Target, the ribonuclease P protein component from Candidatus Wildermuthbacteria: MLPKAYRLSRETDFRAVLKEHKGFREDGLFLKAKKKSGHSLRFGIVVGKNVSLRATKRNRFRRVVSEALQKKLLEIKEGYDAVLIALPKAELKSLAEAEAVLEKLLRKASLLKHNP

Starting binder, a nanobody numbered sequentially along its chain: EVQLVESGGGLVQPGGSLRLSCTTSTSLFIFLPFGWYRQAPGKQRELVASITAGGDTNYADSMKGRFTISRDNARNTVFLEMNNLTTEDTAVYYCNAELPIGRYGKLNYWGQGTQVTVSS

Predicted structure:
Amino acid sequence: MLPKAYRLSRETDFRAVLKEHKGFREDGLFLKAKKKSGHSLRFGIVVGKNVSLRATKRNRFRRVVSEALQKKLLEIKEGYDAVLIALPKAELKSLAEAEAVLEKLLRKASLLKHNP
Amino acid sequence: EVQLVESGGGLVQPGGSLRLSCTTSTSLFIFLPFGWYRQAPGKQRELVASITAGGDTNYADSMKGRFTISRDNARNTVFLEMNNLTTEDTAVYYCNAELPIGRYGKLNYWGQGTQVTVSS
């Protein structure tokens, strides 16, 4: 579970991120991100019924993505609000799979700190 | 940003047909369920039809058999086919999309509407 400081919590924050023009897709995830002043980093994770009609499956998907994000927090550029949306019928069967997908996705979005 | 633009309204004779379109350039289209609503003068806005992101449809009882909602993900467009129109169908028709964001609520998006007038 992401620490509270790293979570989007307000409808207006979600709306602001989702207004961004560019979106990035990798396997089962879609990402939009908004540059912010300062050093905060916050994520929202959206898993809709188009992934599964079963709430338990949606919650598991959200939990796996949240755990994968938590493991990568130190590798991600500060100063962003971001929203991750699960694609229709998306499946992430393991934490390792989620970490791999997130790595590729964050790289496409230029959100990873560069290796010097 | 999510902007919804309706088109295809106009003047038509009773018994006629119209096809309404709702377009958007948003990259969110494939995630969004859509609905068509209408509002006649002096009446409350009412649901006409809805379609989920996965393509499942729902219709208000009075519209069944006459109206068809569909979506084209390649064109980022939702359609409402209206057949056997009567003067009772005269209204402004609005496109709506919703994005649930869990316990934090949902985001609603509305178009500006397109006028449909059924008159001889």

The site combines a helix bearing the target's Glu11, Phe14, Arg15 and Leu18 with strands bearing its Phe30, Val46 and Ile85. At the start, the nanobody's CDR3 loop rests on the helix while CDR1 reaches the strands. Every structure and outcome here is a computed prediction, untested by experiment.

Is the nanobody predicted to be a worse binder with tryptophan in place of Ile101 and phenylalanine in place of Lys106?

Result: Yes, it is expected to bind worse. In CDR3, Ile101 lies against the target's Glu11 and Phe14, while Lys106 grazes Glu11. The variant has no reliable placement; the rings may be too bulky here. The starting sequence remains the working design.

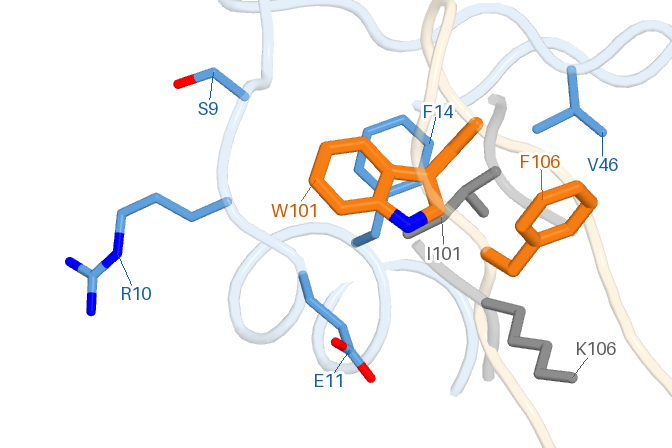
Tryptophan 101 and phenylalanine 106 near the target's Glu11 and Phe14, with old side chains gray, new ones orange and target residues blue. These views use one predicted model apiece and draw its polar contacts as dashes; the text follows the consensus of the predictions, so the two can differ.

If we put proline in place of Leu107 and valine in place of Asn108, do we lose predicted affinity?

Result: Yes, it falls sharply. Leu107 nestles among the target's Glu11, Phe14 and Arg15, and Asn108 brushes Arg15. No dependable pose emerges, perhaps because proline shortens the side chain and constrains the backbone. We keep neither mutation.

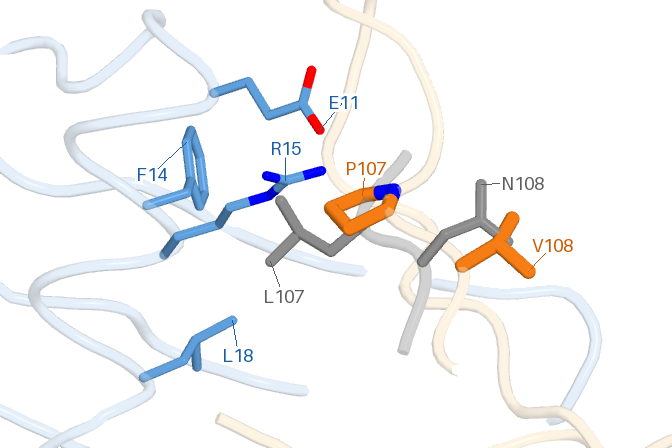
Proline 107 and valine 108 beside the target's Glu11, Phe14 and Arg15.

Consider phenylalanine in place of Arg103, asparagine in place of Tyr104 and arginine in place of Tyr109. Does this raise, lower or preserve modelled binding?

Result: It lowers it. The change removes a positive charge near the target's Arg7, but also Tyr104's ring from the target's Ser9 and Phe14. Arginine 109 could add repulsion with the target's Arg15, though the pose is too uncertain to tell. The working design stands.

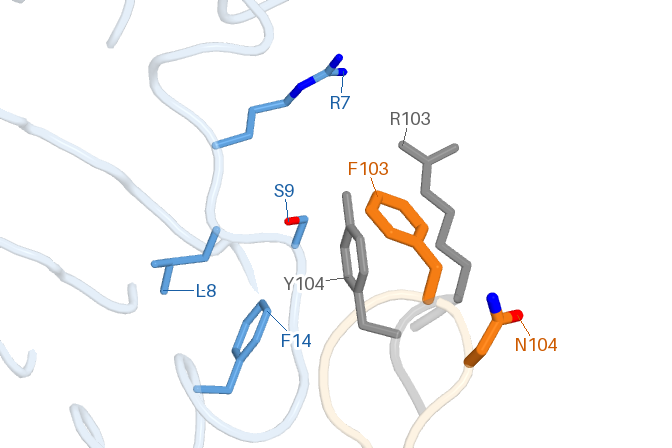
Phenylalanine 103 and asparagine 104, overlaid on the earlier pose, near the target's Arg7, Ser9 and Phe14.

Good or bad for predicted binding: glutamine in place of Ser27, asparagine in place of Leu99 and phenylalanine in place of Tyr109?

Result: Very bad. CDR1's Ser27 hydrogen-bonds to the target's Lys32, and Leu99 skims its Leu18 and Val46. The variant cannot be placed confidently. Glutamine may overshoot the bond, and asparagine may suit those greasy neighbors poorly. Nothing carries forward.

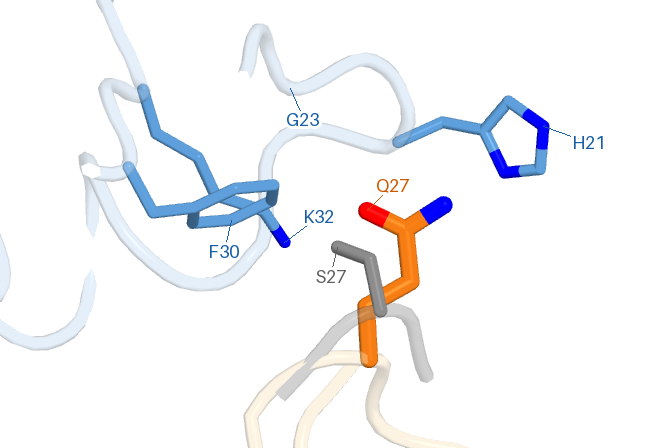
Glutamine 27 near the target's Phe30 and Lys32.

Is the nanobody expected to bind worse with isoleucine in place of Leu28 and leucine in place of Gly54?

Result: No, it is predicted to bind better. Residue 28 keeps the target's Leu18 but leaves Lys32. In CDR2, leucine reaches the target's Asn50 and Lys89, where glycine made no lasting contact. CDR3 adjusts too: Leu99 settles on the target's Val46 and Asn108 hydrogen-bonds to its Arg15 through the backbone, while Tyr104 lets go. Both mutations join the working design.

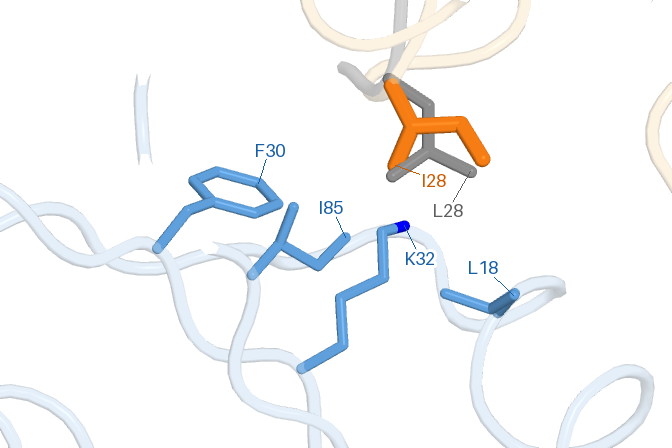
Isoleucine 28 near the target's Leu18, Phe30 and Lys32.

If we put isoleucine in place of Phe31 and glutamate in place of both Ile101 and Gly102, do we lose modelled affinity?

Result: Yes, it falls. Phe31 spreads across the target's Phe30, Ile85, Leu87 and Pro88, which isoleucine may be too small to cover. Glutamate 101 could also repel the target's Glu11. Without a trustworthy pose these remain guesses, and we discard the set.

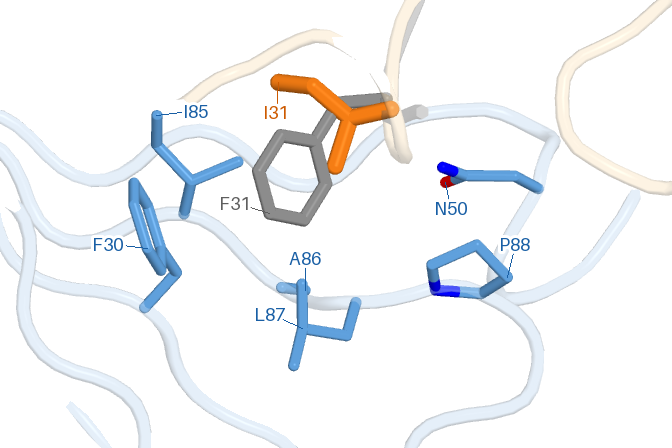
Isoleucine 31 by the target's Phe30, Ile85, Leu87 and Pro88.

Consider isoleucine in place of Leu99 and tyrosine in place of both Arg103 and Leu107. What happens to predicted binding?

Result: It drops steeply. Leu99 touches the target's Val46, Arg103 now its Asn59, and Leu107 its Glu11 and Arg15. The variant finds no convincing fit, possibly because tyrosine 107 crowds the helix. The working design is unchanged.

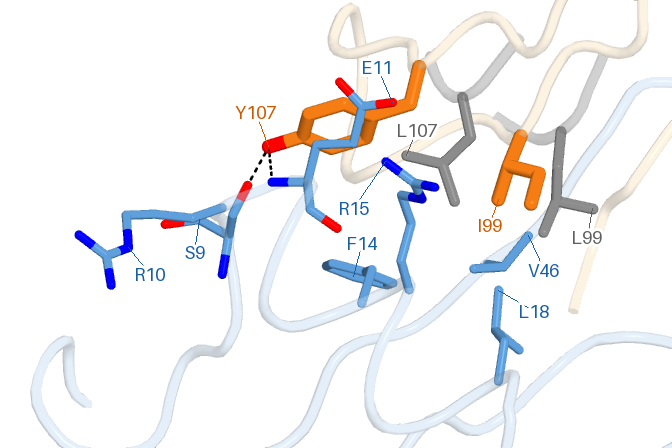
Tyrosine 107 and isoleucine 99 near the target's Glu11, Arg15 and Val46.

Good or bad for computed binding: arginine in place of Ser27, alanine in place of Ile101 and phenylalanine in place of Tyr109?

Result: Very bad. Arginine brings positive charge where serine bonds to the target's Lys32, and alanine offers its Glu11 and Phe14 little surface. Either could matter more than the change at lightly engaged Tyr109, but the pose is unresolved. All are dropped.

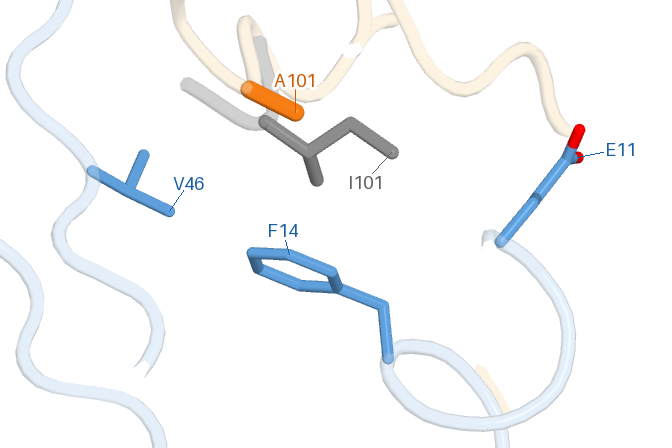
Alanine 101 beside the target's Glu11 and Phe14.

Is the nanobody a worse predicted binder with phenylalanine in place of Leu99, arginine in place of Gly105 and threonine in place of Asn108?

Result: No, it is a better one. Phenylalanine extends beyond the target's Val46 to Leu18 and Ile85, apparently filling a hydrophobic hollow. Arginine 105 adds a hydrogen bond to the backbone of the target's Ser9, and threonine retains the backbone bond to its Arg15. They share the credit and enter the working design.

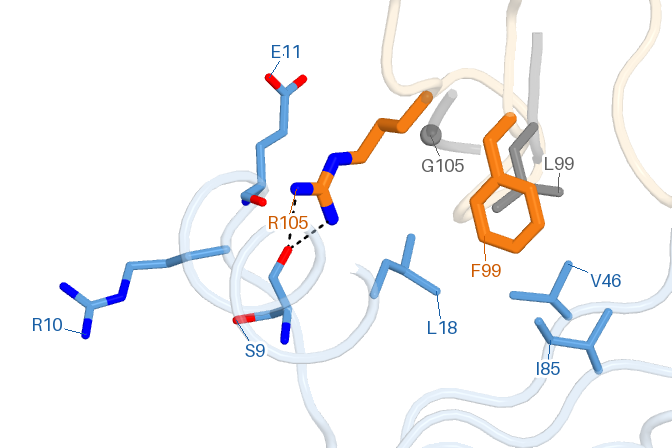
Phenylalanine 99 and arginine 105 with the target's Ser9, Leu18, Val46 and Ile85.

If we put tyrosine in place of Phe31, alanine in place of Pro33 and glycine in place of Tyr104, do we lose predicted affinity?

Result: Yes, it falls. Residue 31 holds the target's Ile85 and Leu87 but loses Phe30 and Pro88, the latter passing to the binder's Ile30. Positions 33 and 104 have no stable contacts either way. Elsewhere, Ala53 leaves the target's Asn50, Leu54 trades its Lys89 for Lys49, and Arg103 nears its like-charged Arg7. These shifts may explain the loss, and we keep the working design.

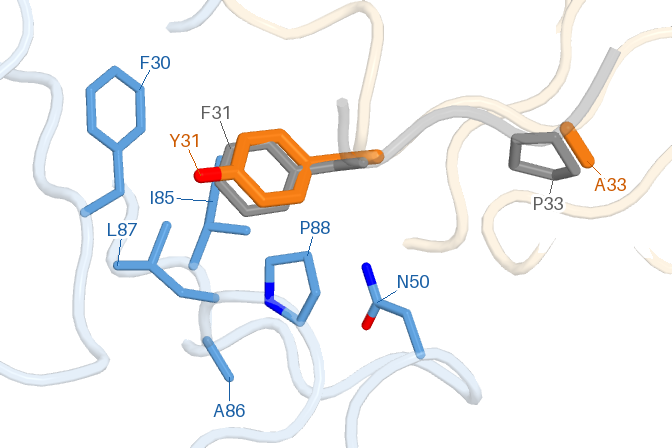
Tyrosine 31 and alanine 33, shown with the target's Phe30, Ile85, Leu87 and Pro88.

Consider tryptophan in place of Ile30, alanine in place of Pro33 and asparagine in place of Gly102. Which way does modelled binding move?

Result: It rises. Where isoleucine only skimmed the surface, tryptophan covers the target's Phe30, Ile85, Leu87 and Pro88. The binder's Phe31 yields most of that patch and moves to the target's Val46 and Gly48, while Ile28 gains the target's Phe30. Residues 33 and 102 stay out of regular contact, so the broad ring is the likeliest cause, though not isolated. All three carry forward.

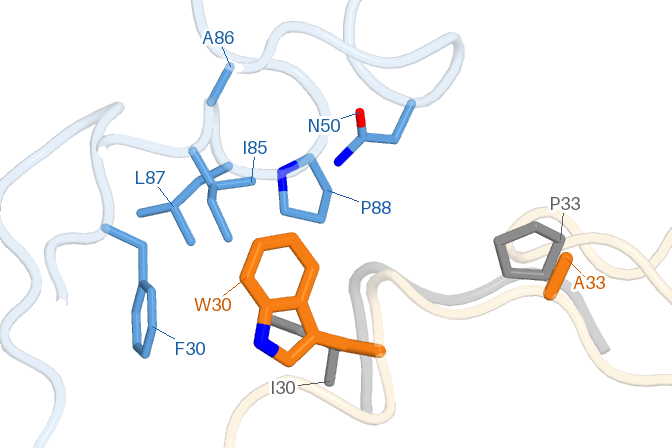
Tryptophan 30 and alanine 33, shown with the target's Phe30, Ile85, Leu87 and Pro88.

Good or bad for predicted binding: isoleucine in place of Trp30, asparagine in place of Leu54 and leucine in place of Phe99?

Result: Bad. Isoleucine retains only the target's Pro88, Phe31 slides back to the target's Phe30 and Leu87, and leucine 99 scarcely reaches its Leu18 and Val46. Asparagine 54 gains a hydrogen bond to the backbone of the target's Lys49, seemingly too little to offset the missing rings. The working design stays.

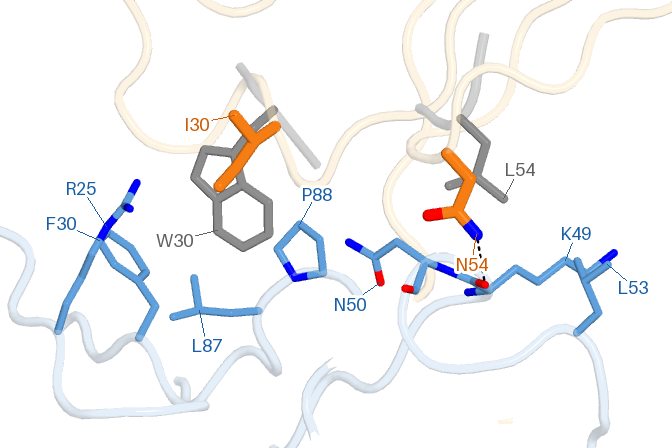
Isoleucine 30 and asparagine 54 near the target's Lys49, Asn50 and Pro88.

Is the nanobody expected to bind worse with aspartate in place of Phe99, methionine in place of Leu107 and arginine in place of Thr108?

Result: Yes, far worse in the prediction. No credible pose appears. Aspartate would bury a charge among the target's Leu18, Val46 and Ile85, methionine may fit the helix differently, and arginine could repel the target's Arg15. We keep none.

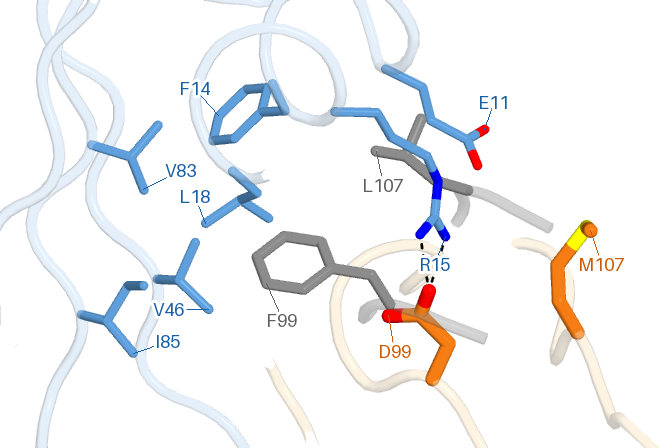
Aspartate 99 and methionine 107 near the target's Phe14, Leu18, Val46 and Ile85.

If we put glycine in place of Ile28, leucine in place of Phe31 and arginine in place of Tyr109, do we lose computed affinity?

Result: Yes, a great deal. Glycine removes the side chain touching the target's Leu18 and Phe30, and leucine replaces the ring on its Val46, Gly48, Asn50 and Ile85. Lost packing is a plausible cause, as is charge near the target's Arg15, but the placement is uncertain. The set is discarded.

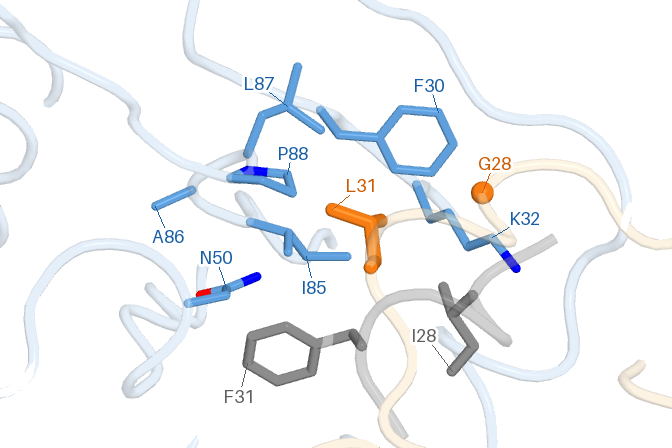
Leucine 31 and glycine 28 near the target's Phe30, Asn50 and Ile85.

Consider tyrosine in place of Phe31, asparagine in place of Leu54 and alanine in place of Pro100. Does this raise, lower or preserve predicted binding?

Result: It raises it. Tyrosine keeps the target's Val46, Gly48 and Ile85 but releases Asn50. Asparagine 54 keeps that Asn50 but releases Lys49, and residue 100 still just grazes the target's Val46. The contacts do not explain the gain. Tyr31 and Asn54 each appeared in a losing step, so their value may depend on context, such as Trp30 alongside. All three join the working design.

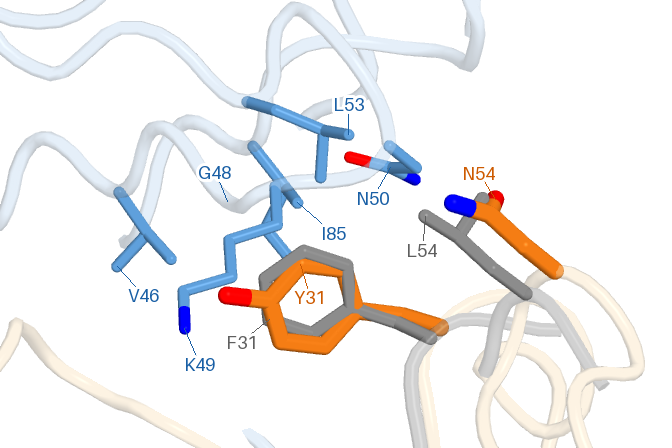
Tyrosine 31 and asparagine 54 with the target's Val46, Gly48, Asn50 and Ile85.

Good or bad for modelled binding: valine in place of Ile28, isoleucine in place of Phe99 and serine in place of Ile101?

Result: Very bad. Each mutation shrinks a side chain that meets the target's hydrophobic surface: at Leu18 and Phe30, around Val46, and at Phe14, respectively. No well-defined pose remains, perhaps from the combined loss, and none is kept.

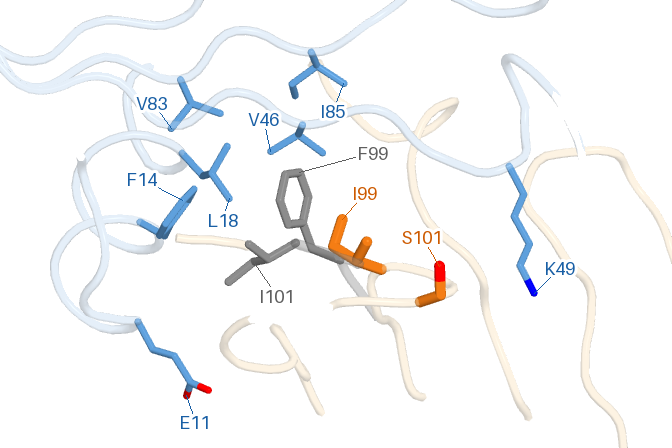
Isoleucine 99 and serine 101, overlaid on the earlier pose, near the target's Phe14, Leu18 and Val46.

The best design overall is the working design that gained Tyr31, Asn54 and Ala100, with a confidently modelled interface and far better predicted binding than the start: EVQLVESGGGLVQPGGSLRLSCTTSTSIFWYLAFGWYRQAPGKQRELVASITANGDTNYADSMKGRFTISRDNARNTVFLEMNNLTTEDTAVYYCNAEFAINRYRKLTYWGQGTQVTVSS

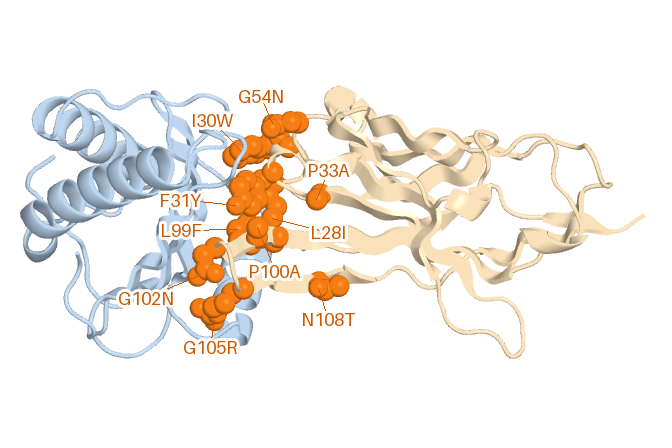
The final complex, with the target pale blue, the binder pale orange and side chains that differ from the start as orange spheres.

The predictions favor broad aromatic coverage of this target's hydrophobic face, although mutations always came in groups, so individual roles are inferred. The binder's Trp30 covers the target's Phe30, Ile85, Leu87 and Pro88; a ring at 31 covers its Val46 and Gly48; and Phe99 bridges its Leu18, Val46 and Ile85. Along the helix, they favor medium aliphatic side chains at binder positions 28, 101 and 107.

Polar contacts line the edge: the binder's Glu1 bonds backbone to backbone with the target's Lys19, Ser27 bonds to its Lys32, Arg105 to its Ser9 backbone, and Thr108 through the backbone to its Arg15, while Asn54 rests on its Asn50. The predictions discourage shrinking the hydrophobic anchors or making them polar, adding bulk at 101 or 107, lengthening Ser27, and placing arginine at 108 or 109 beside the target's Arg15.